Nanobody Design Against a Salinimicrobium Fibronectin Type-III Domain-Containing Protein

The target, a fibronectin type-III domain-containing protein from Salinimicrobium or a part of it: MKKINLLCLCAILFLSCSTEDQPSSENSNKAPSQPQLQAPENDLFCTTDVQIFEWKEVNDPEEDEVIYILEISTTEDFKQLFFSDETGDISTTVSLEKGKSYYWRVTAKDINGNKSPFSGIRRLYTEGEASSNYLPGAPSLIAPEEAATVTGISVKLEWEAEDLDGDELTYDLYFGKTTDLELIAENVHTSFYEVEIEANNSYYWKVVVKDEHNAKTTGKTWSFHLK

The starting binder, a nanobody: QVQLQESGGGLVQAGGSLRLSCAKSGRTLSIALMGWFRQAPGKEREFVAAISWSSGSTNYADSVKGRFTILRDKGMNTAYLQMNSLEPEDTAVYYCAAFLEVGPGGDLKYFWGQGTQVTVSS

The predicted pose of the binder on its target:
């Protein structure tokens, strides 16, 4: 039945139809418009593990089909992606980990690969497990006493830290002749460290306490003098 | 240590109002959020409200939306919870929390206050 010429004997009409051919060779370099985020609102504190991410449909200058890319990251620079996926829809449902801070953004891409600018960045937070995570306690000075005068060619630096969660603690030790300290030992498992020293100098040091989750607590700067 | 001190709890009649305060003191840490949680007798601690320390954006549990307002005063290092139109179901110990972002993995760690009792009589 489709042999009906549809008046297509109008070679002239076909020429007119040909003049309406797809402008494939004239594809625009223009990207779709920047997506506007809709939900969740910035700084949402999520009490559930599943979150719906929504944005508004963008405008494409050539009215091409648009693919959206949702990115979720644990870092603001998006170099540590938690989630990245393409969708033709204006929403995506993602299962999130508890006790986290996330950043998210959306971009749009046309069939030619032209990308819009990313949307603005939004943050969200997820409620943690019922067992709370605490920062390690600040280190306490054991020896030498603050501003003590000591003798010898070496000094044993001693401190202690509270283990609030029963986690194993490690320490980074900073040391120097001024309060502009240098890291001299990393991932120390003991709560003491011996340093070599020169007579007639003041020394400054601090300890950074770390737990198994890389949470850090920086101690205050302590001092002593070698006579 | 970071210390959180809640105040402003007490006994109030249904339909009344209370304003809770939570002052942060001690060693200064970079805070992502401050918030309020509550625990009624025989129940688990539940989220009430949170406020972003930098932006001031707020979040509320559905059960308190429209009745409670969380506020912050960065100069005083204090978060507030204004509770209006209180109902007997709001009776609980209210805990202030400070949320710290730690490590490159985006982990949140918490400090809790001691809690303050709010009792709403019928």
């Amino acid at each position: 039945m489709k042999k009906i010429n549809l008046l297509c004997l109008c070679a002239i009409l076909f020429l007119s139809c040909s003049t309406e051919d797809q402008p494939s060779s004239e594809n625009s370099n223009k990207a779709p418009s920047q997506p506007q985020l809709q939900a969740p609102e910035n700084d949402l504190f999520c009490t559930t593990d599943v979150q719906i991410f929504e944005w508004k449909e963008v405008n494409d200058p050539e009215e091409d089909e648009v693919i959206y890319i949702l990115e979720i990251s644990t870092t603001e620079d998006f170099k540590q992606l938690f989630f990245s996926d393409e969708t033709g829809d204006i929403s995506t449902t993602v299962s999130l980990e508890k006790g986290k801070s996330y950043y998210w953004r959306v971009t749009a891409k046309d069939i030619n690969g032209n990308k819009s600018p990313f949307s603005g960045i939004r943050r969200l937070y997820t409620e943690g497990e019922a067992s709370s995570n605490y920062l390690p306690g600040a280190p306490s000075l054991i020896a030498p006493e603050e501003a003590a005068t000591v003798t010898g060619i070496s000094v044993k630096l001693e401190w202690e830290a509270e283990d609030l969660d029963g986690d194993e603690l490690t320490y980074d030790l900073y040391f120097g002749k001024t309060t502009d300290l240098e890291l001299i030992a990393e991932n120390v498992h003991t709560s003491f460290y011996e340093v070599e020293i020169e007579a007639n100098n003041s020394y400054y040091w601090k300890v950074v306490v770390k737990d198994e989750h890389n949470a850090k607590t920086t101690g205050k700067t302590w001092s002593f003098h070698l006579k | 240590q970071v210390q959180l001190q809640e105040s402003g709890g007490g006994l109030v009649q249904a339909g009344g109002s209370l304003r809770l305060s939570c002052a942060k003191s001690g060693r200064t840490l970079s805070i992502a959020l401050m918030g309020w949680f509550r625990q009624a007798p025989g129940k688990e601690r539940e989220f009430v409200a949170a406020i972003s320390w930098s932006s001031g954006s707020t979040n509320y549990a559905d059960s308190v939306k429209g009745r409670f307002t969380i506020l912050r005063d960065k100069g005083m290092n204090t978060a507030y919870l204004q509770m209006n139109s209180l109902e007997p179901e709001d009776t609980a110990v209210y805990y202030c929390a400070a949320f710290l972002e730690v490590g490159p993995g985006g982990d949140l760690k918490y400090f809790w206050g001691q809690g303050t009792q709010v009792t709403v009589s019928s």

The site includes a target loop bearing Asp43, Leu44 and Phe45, strand residues Gly99 to Ser101, Arg123 and Tyr125, and a loop running from Glu127 to Tyr134. At the start, the binder's CDR1 and framework lie against target Phe45, CDR2 meets Asp43, and the long CDR3 reaches across the strands and beyond. Numbering is sequential along each chain and follows no antibody scheme. All structures and outcomes here come from computation, and none has been measured by experiment.

1. What happens to binding if we go with Val102Leu? Result: Nothing much; predicted binding is roughly unchanged. Val102, in the binder's CDR3, rests against target Ala215, while the longer leucine finds no lasting partner. Elsewhere, binder Phe37 loses touch with target Phe45, and binder Asn59 loses its hydrogen bond to the target's Asp43 backbone. These losses appear to cost little, and the starting sequence remains the working design.

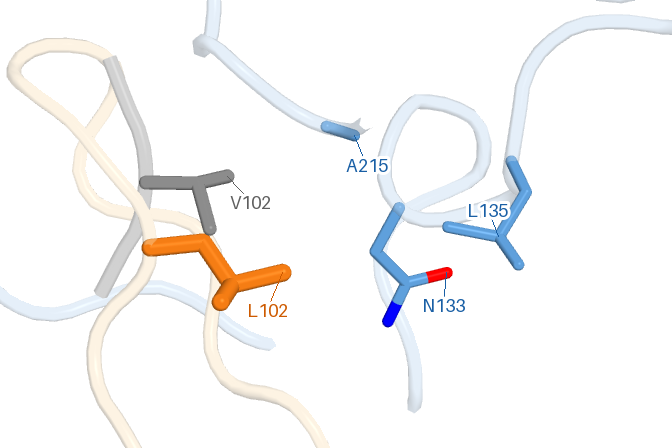
Val102Leu near target Asn133, Leu135 and Ala215, with the old side chain gray, the new one orange and target residues blue. Dashes in these pictures mark polar contacts in a single prediction; the discussion ignores those that don't recur across predictions.

2. Suppose Ser57Asn + Lys109Tyr were introduced into the binder. What would happen to its binding? Result: It is predicted to improve. In CDR2, Ser57 leans on target Asp43, whereas asparagine hydrogen-bonds to the backbone of target Asn42. In CDR3, Lys109 gives up a salt bridge to target Asp211 and a hydrogen bond to the Tyr134 backbone, and the tyrosine lies against target Asn133, Tyr134, His213 and Ala215. Binder Ser54 gains a hydrogen bond to target Arg123, while binder Glu101 loses its salt bridge to that arginine. The amide's reach or the ring's broad surface could be responsible. Both changes enter the working design.

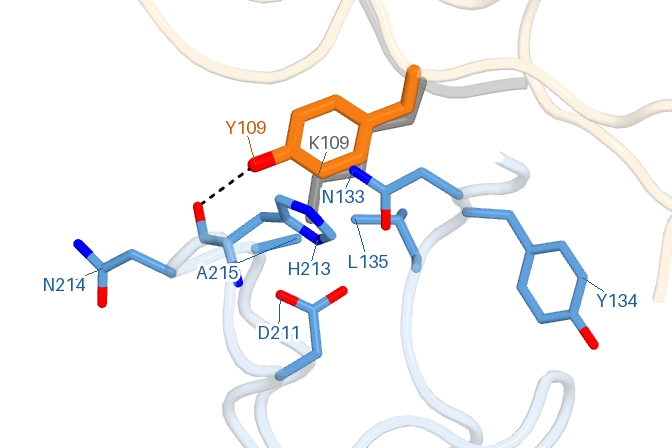
Lys109Tyr among target Asn133, Tyr134, Asp211, His213 and Ala215.

3. Could Val102Leu, on this new background, weaken the interaction with the target? Result: Unlikely; it is expected to stay similar. This time neither valine nor leucine keeps a steady hold on the target. Target Arg123 trades partners, regaining binder Glu101 and losing Ser54. Extra hydrophobic bulk seems to offer nothing here, and valine stays.

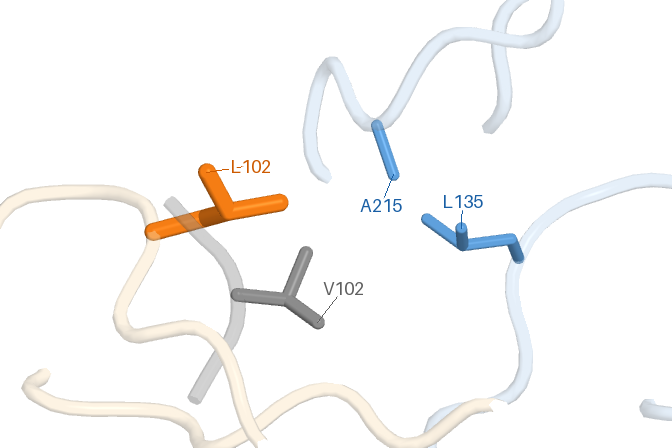
Val102Leu with target Leu135 and Ala215.

4. Does the Asp107Pro + Tyr110Leu variant represent an improvement in binding to the target? Result: No, it is predicted to be a large regression. In the working design's CDR3, Asp107 forms a salt bridge with target Lys100, and Tyr110 makes a backbone-to-backbone hydrogen bond with target Asn133. The variant cannot be placed reliably on the target, so its contacts are unknown. Proline removes the charge and constrains the loop, whereas leucine can still make backbone bonds, so proline is the likelier cause. Neither change is kept.

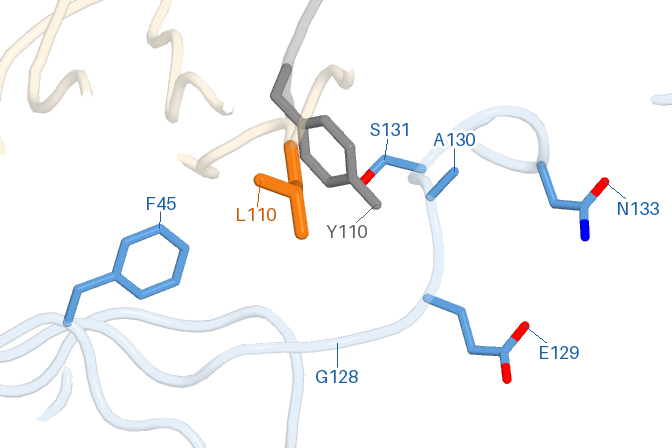
Tyr110Leu near target Gly128, Glu129, Ala130 and Asn133.

5. Give a verdict on Glu101Tyr: tighter, looser, or same binding? Result: Tighter, by prediction. The CDR3 glutamate touches and hydrogen-bonds to the target's Ser101, and tyrosine keeps only the touch. Binder Ser52 now hydrogen-bonds to target Arg123 and Tyr125 instead of Asp43, and binder Gln1 meets target Tyr134, although binder Asn57 and Pro104 lose hydrogen bonds. The glutamate's salt bridge was already absent, so its charge may have been dispensable, and the ring may help its neighbors settle against the strands. Tyr101 joins the working design.

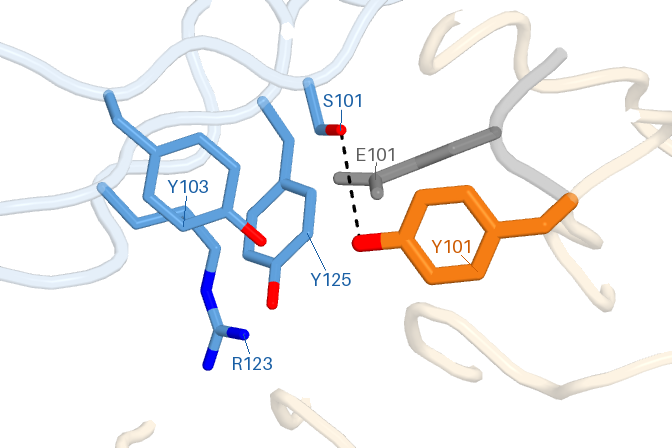
Glu101Tyr beside target Ser101, Tyr103, Arg123 and Tyr125.

6. Would you be able to tell me whether Ser52Val + Gly105Ser + Tyr110Leu damages the interface? Result: No, it is predicted to benefit binding. Valine at CDR2 position 52 gives up serine's hydrogen bonds to target Arg123 and Tyr125 but still nestles against Asp43 and Tyr125. In CDR3, position 105 only grazes target Thr74 and Lys100, before and after. Tyr110 had been lying against target Gly128 and Ala130, with a hydrogen bond to the Gly128 backbone, while leucine merely brushes Gly128 and Glu129. The binder shifts, and its Tyr101 leaves target Ser101 to hydrogen-bond with Tyr125.

A small nonpolar group may suit the target's Tyr125 ring, but no single change can claim the gain. Leu110 is tolerated here, which adds to the suspicion on proline in variant 4. All three changes are carried forward.

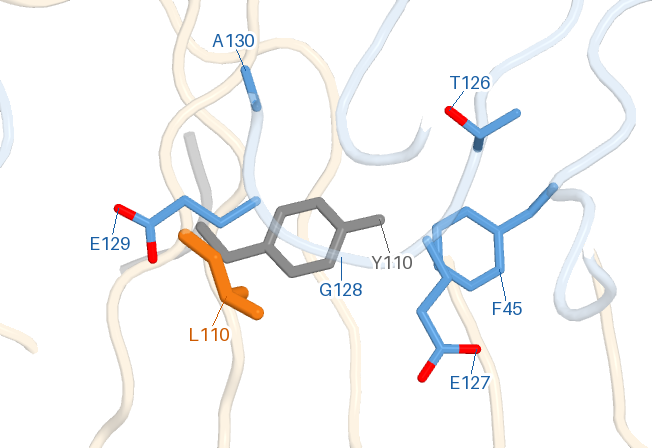
Tyr110Leu near target Glu127, Gly128, Glu129 and Ala130.

7. What happens to binding if we go with Val52Asp + Tyr109Phe? Result: Predicted binding gets much weaker, and no dependable pose emerges. Binder Val52 sits against target Asp43 and Tyr125, so aspartate would put one negative charge beside another. Binder Tyr109 by now only skims target Ala130, Ser132, Tyr134 and Leu164, making the loss of its hydroxyl the less likely explanation. The working design stands.

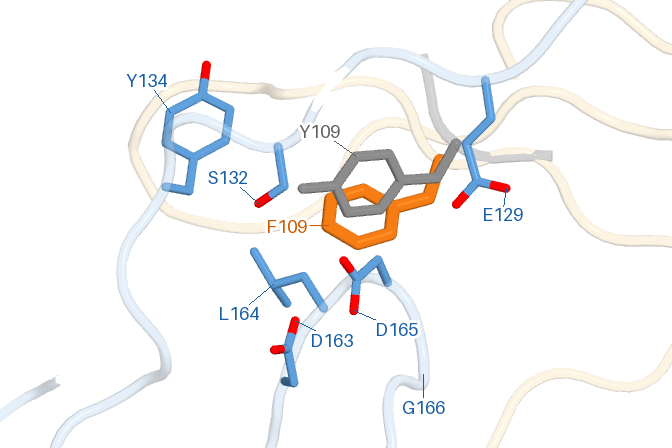
Tyr109Phe, laid onto the earlier design's pose, near target Ser132, Tyr134 and Leu164.

8. Suppose Ala32Leu were introduced into the binder. What would happen to its binding? Result: It is expected to weaken sharply. Ala32, in CDR1, fits against target Tyr125, but leucine holds no steady contact. The binder moves, its Val52 and Tyr101 both lose target Tyr125, and its Ser54 loses the hydrogen bond to Arg123. The space apparently accommodates a methyl group and little more, so alanine is retained.

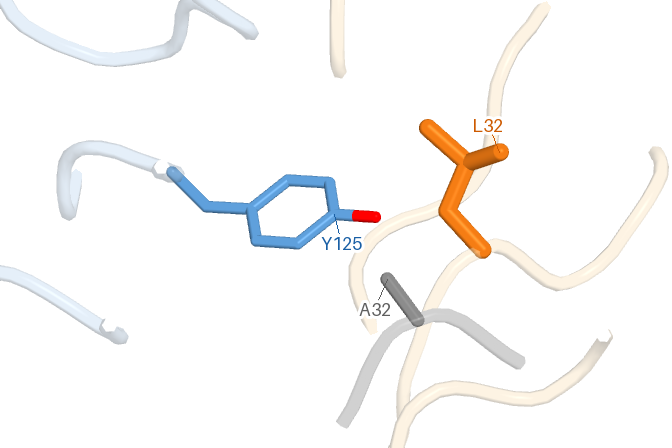
Ala32Leu beside target Tyr125.

9. Could Ser105Gly + Leu108Pro + Tyr109Pro weaken the interaction with the target? Result: Yes, the prediction is a severe weakening, with no trustworthy placement. Binder Leu108 lies against target Gly99 and Lys100 and pairs its backbone with Gly99, while Ser105 and Tyr109 make only glancing contacts. Proline has no backbone NH to donate, and two in a row could distort this stretch of CDR3. Glycine at 105 served in earlier designs, so it seems a lesser suspect. All three changes are dropped.

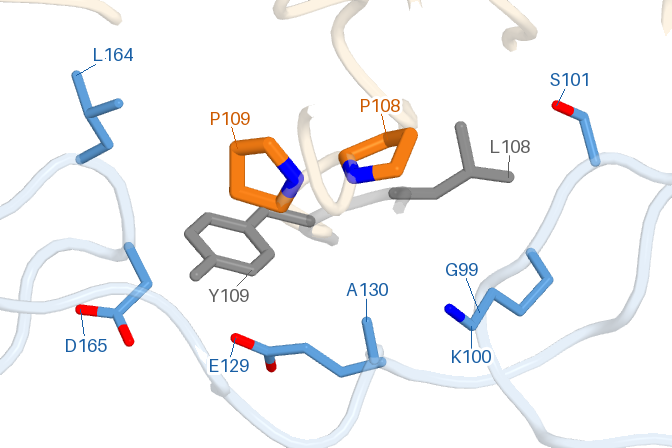
Leu108Pro + Tyr109Pro, laid onto the earlier design's pose, near target Gly99, Lys100, Ser101 and Leu164.

10. Does the Val52Met + Ser54Asn variant represent an improvement in binding? Result: No, it is a major predicted regression, leaving the pose uncertain. Both changes enlarge CDR2 side chains. Methionine may overfill the space valine occupies by target Asp43 and Tyr125, and asparagine may not reproduce serine's hydrogen bond to target Arg123. Either could account for the loss, and neither is adopted.

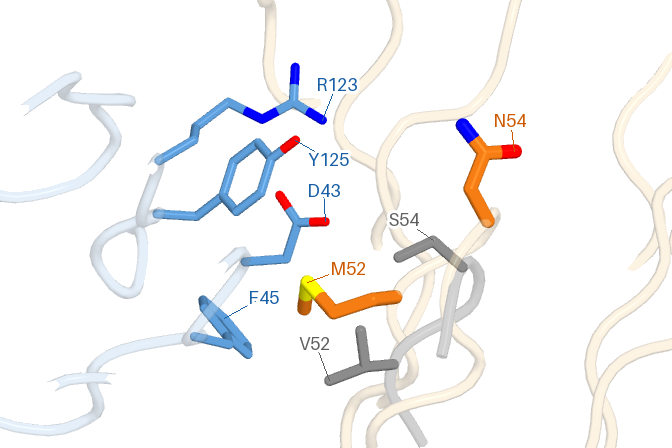
Val52Met + Ser54Asn facing target Asp43, Phe45, Arg123 and Tyr125.

11. Give a verdict on Phe111His: tighter, looser, or same binding? Result: About the same, as modelled. Neither ring at this CDR3 position engages the target consistently, which probably explains the tolerance. Binder Tyr109 settles against target Tyr134, but with no clear benefit, and the working design keeps phenylalanine.

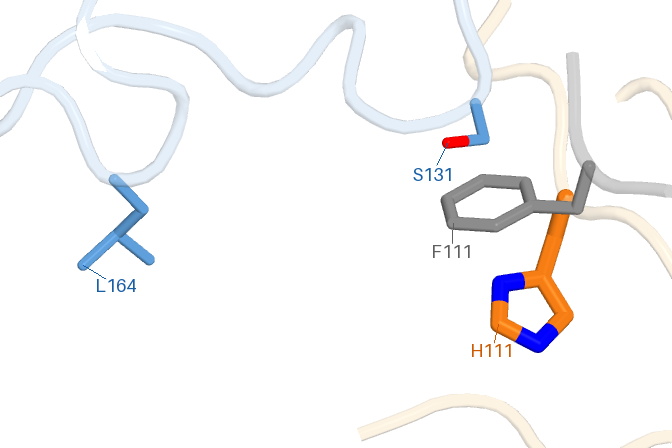
Phe111His with target Ser131 and Leu164.

12. Can you tell me whether Asn59Ala + Gly106Glu damages the interface? Result: Yes, predicted binding suffers badly, and the binder finds no convincing position. Asn59, in CDR2, hydrogen-bonds to the backbone of target Asp43 and Phe45 and rests against Leu44 and Phe45. Alanine cannot make those side-chain bonds. Gly106, in CDR3, pairs backbone to backbone with target Ser101, where glutamate might crowd the approach or change the loop's shape. The two effects cannot be separated, and both changes are set aside.

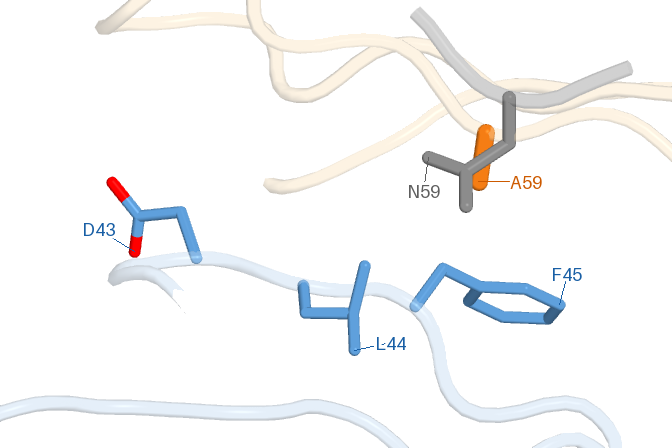
Asn59Ala beside target Asp43, Leu44 and Phe45.

13. What happens to binding if we go with Ser55Tyr + Gly103Arg + Ser105Pro? Result: It is computed to get far weaker, with no reliable arrangement of the complex. Ser55, in CDR2, hydrogen-bonds to target Asp43, and tyrosine would carry the hydroxyl much farther out. In CDR3, Gly103 has no regular partner and Ser105 makes only slight contact, so any harm from those changes may come through loop shape or added bulk. None is kept.

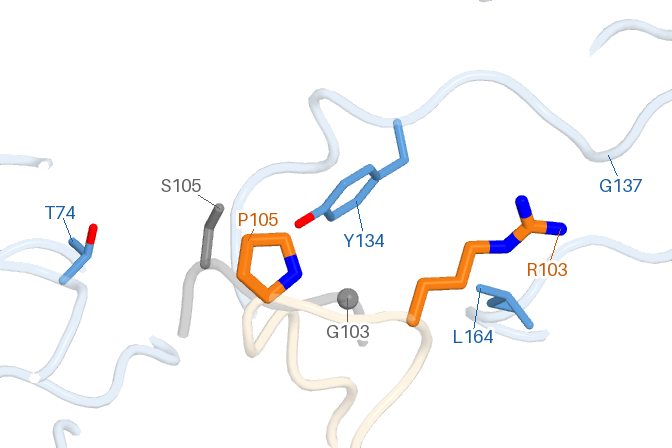
Gly103Arg + Ser105Pro, laid onto the earlier design's pose, near target Thr74, Tyr134 and Leu164.

14. Suppose Leu33Lys + Tyr109Pro were introduced. What would happen to binding? Result: It is predicted to fall steeply, and the pose is unresolved. Leu33, in CDR1, touches both target Phe45 and Tyr125, so lysine would bring a charge into a largely nonpolar contact. Binder Tyr109 contacts the target only lightly, but proline there could bend CDR3 next to Leu108, as it may have in variant 9. The working design is unchanged.

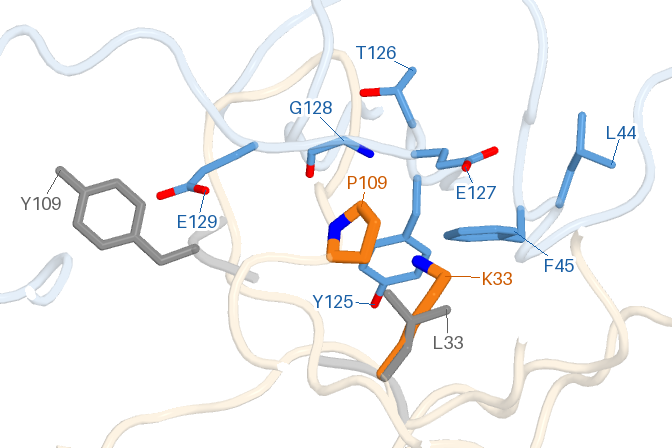
Leu33Lys + Tyr109Pro, laid onto the earlier design's pose, near target Phe45, Tyr125 and Glu127.

15. Could Leu33Gln + Gly103Phe weaken the interaction with the target? Result: Yes, it is expected to weaken it greatly, again without a credible pose. Glutamine is neutral but still puts a polar group against target Phe45 and Tyr125, which suggests, together with the lysine variant, that binder position 33 needs to be hydrophobic. However, both variants that replace binder Gly103 also fare poorly, so CDR3 may need that glycine's flexibility. Neither change is carried forward.

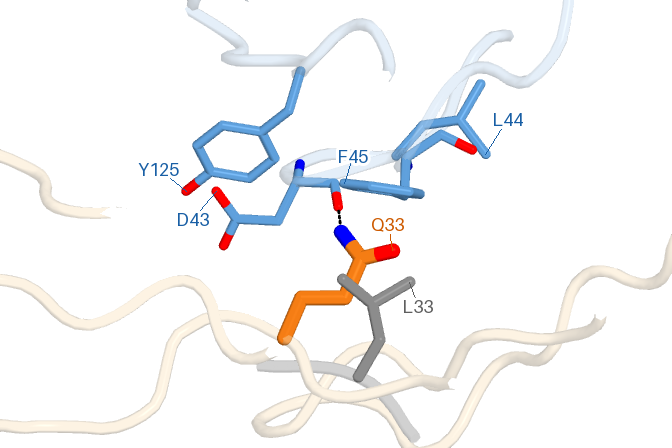
Leu33Gln near target Asp43, Leu44, Phe45 and Tyr125.

The best design overall is variant 6, which carries Ser52Val + Ser57Asn + Glu101Tyr + Gly105Ser + Lys109Tyr + Tyr110Leu. It is predicted to bind far better than the start, with a confidently modelled interface.

Its sequence: QVQLQESGGGLVQAGGSLRLSCAKSGRTLSIALMGWFRQAPGKEREFVAAIVWSSGNTNYADSVKGRFTILRDKGMNTAYLQMNSLEPEDTAVYYCAAFLYVGPSGDLYLFWGQGTQVTVSS

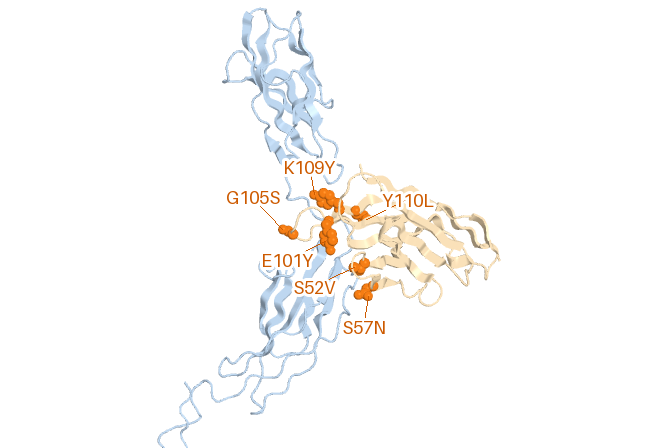
The whole final complex, with the target pale blue, the binder pale orange and side chains that differ from the start as orange spheres.

What does this target want from a binder? The predictions favor close, nonpolar cover for its two exposed rings. Target Phe45 is met by binder Leu33, Phe37, Phe47 and Phe99. Target Tyr125 is met by a small Ala32, Leu33 and a compact Val52, with a hydrogen bond from Tyr101.

Beside these, the predictions favor short, neutral hydrogen-bonding side chains in CDR2: Ser54 for target Arg123, Ser55 and Asn57 for Asp43, and Asn59 for the backbone of the Asp43 loop. In CDR3, they favor Gly106 and Leu108 pairing with the backbone of the target's Gly99 to Ser101 strand, and an acidic Asp107 facing Lys100. Binder positions 102 and 111 tolerate the conservative changes tried.

The clearest thing to avoid is added bulk at binder position 32. On less direct evidence, from combined changes, the predictions also disfavor polar or charged residues at 33, acidic or long ones at 52, large ones at 55, 103 and 106, loss of the amide at 59, and proline at 105 or 107 to 109.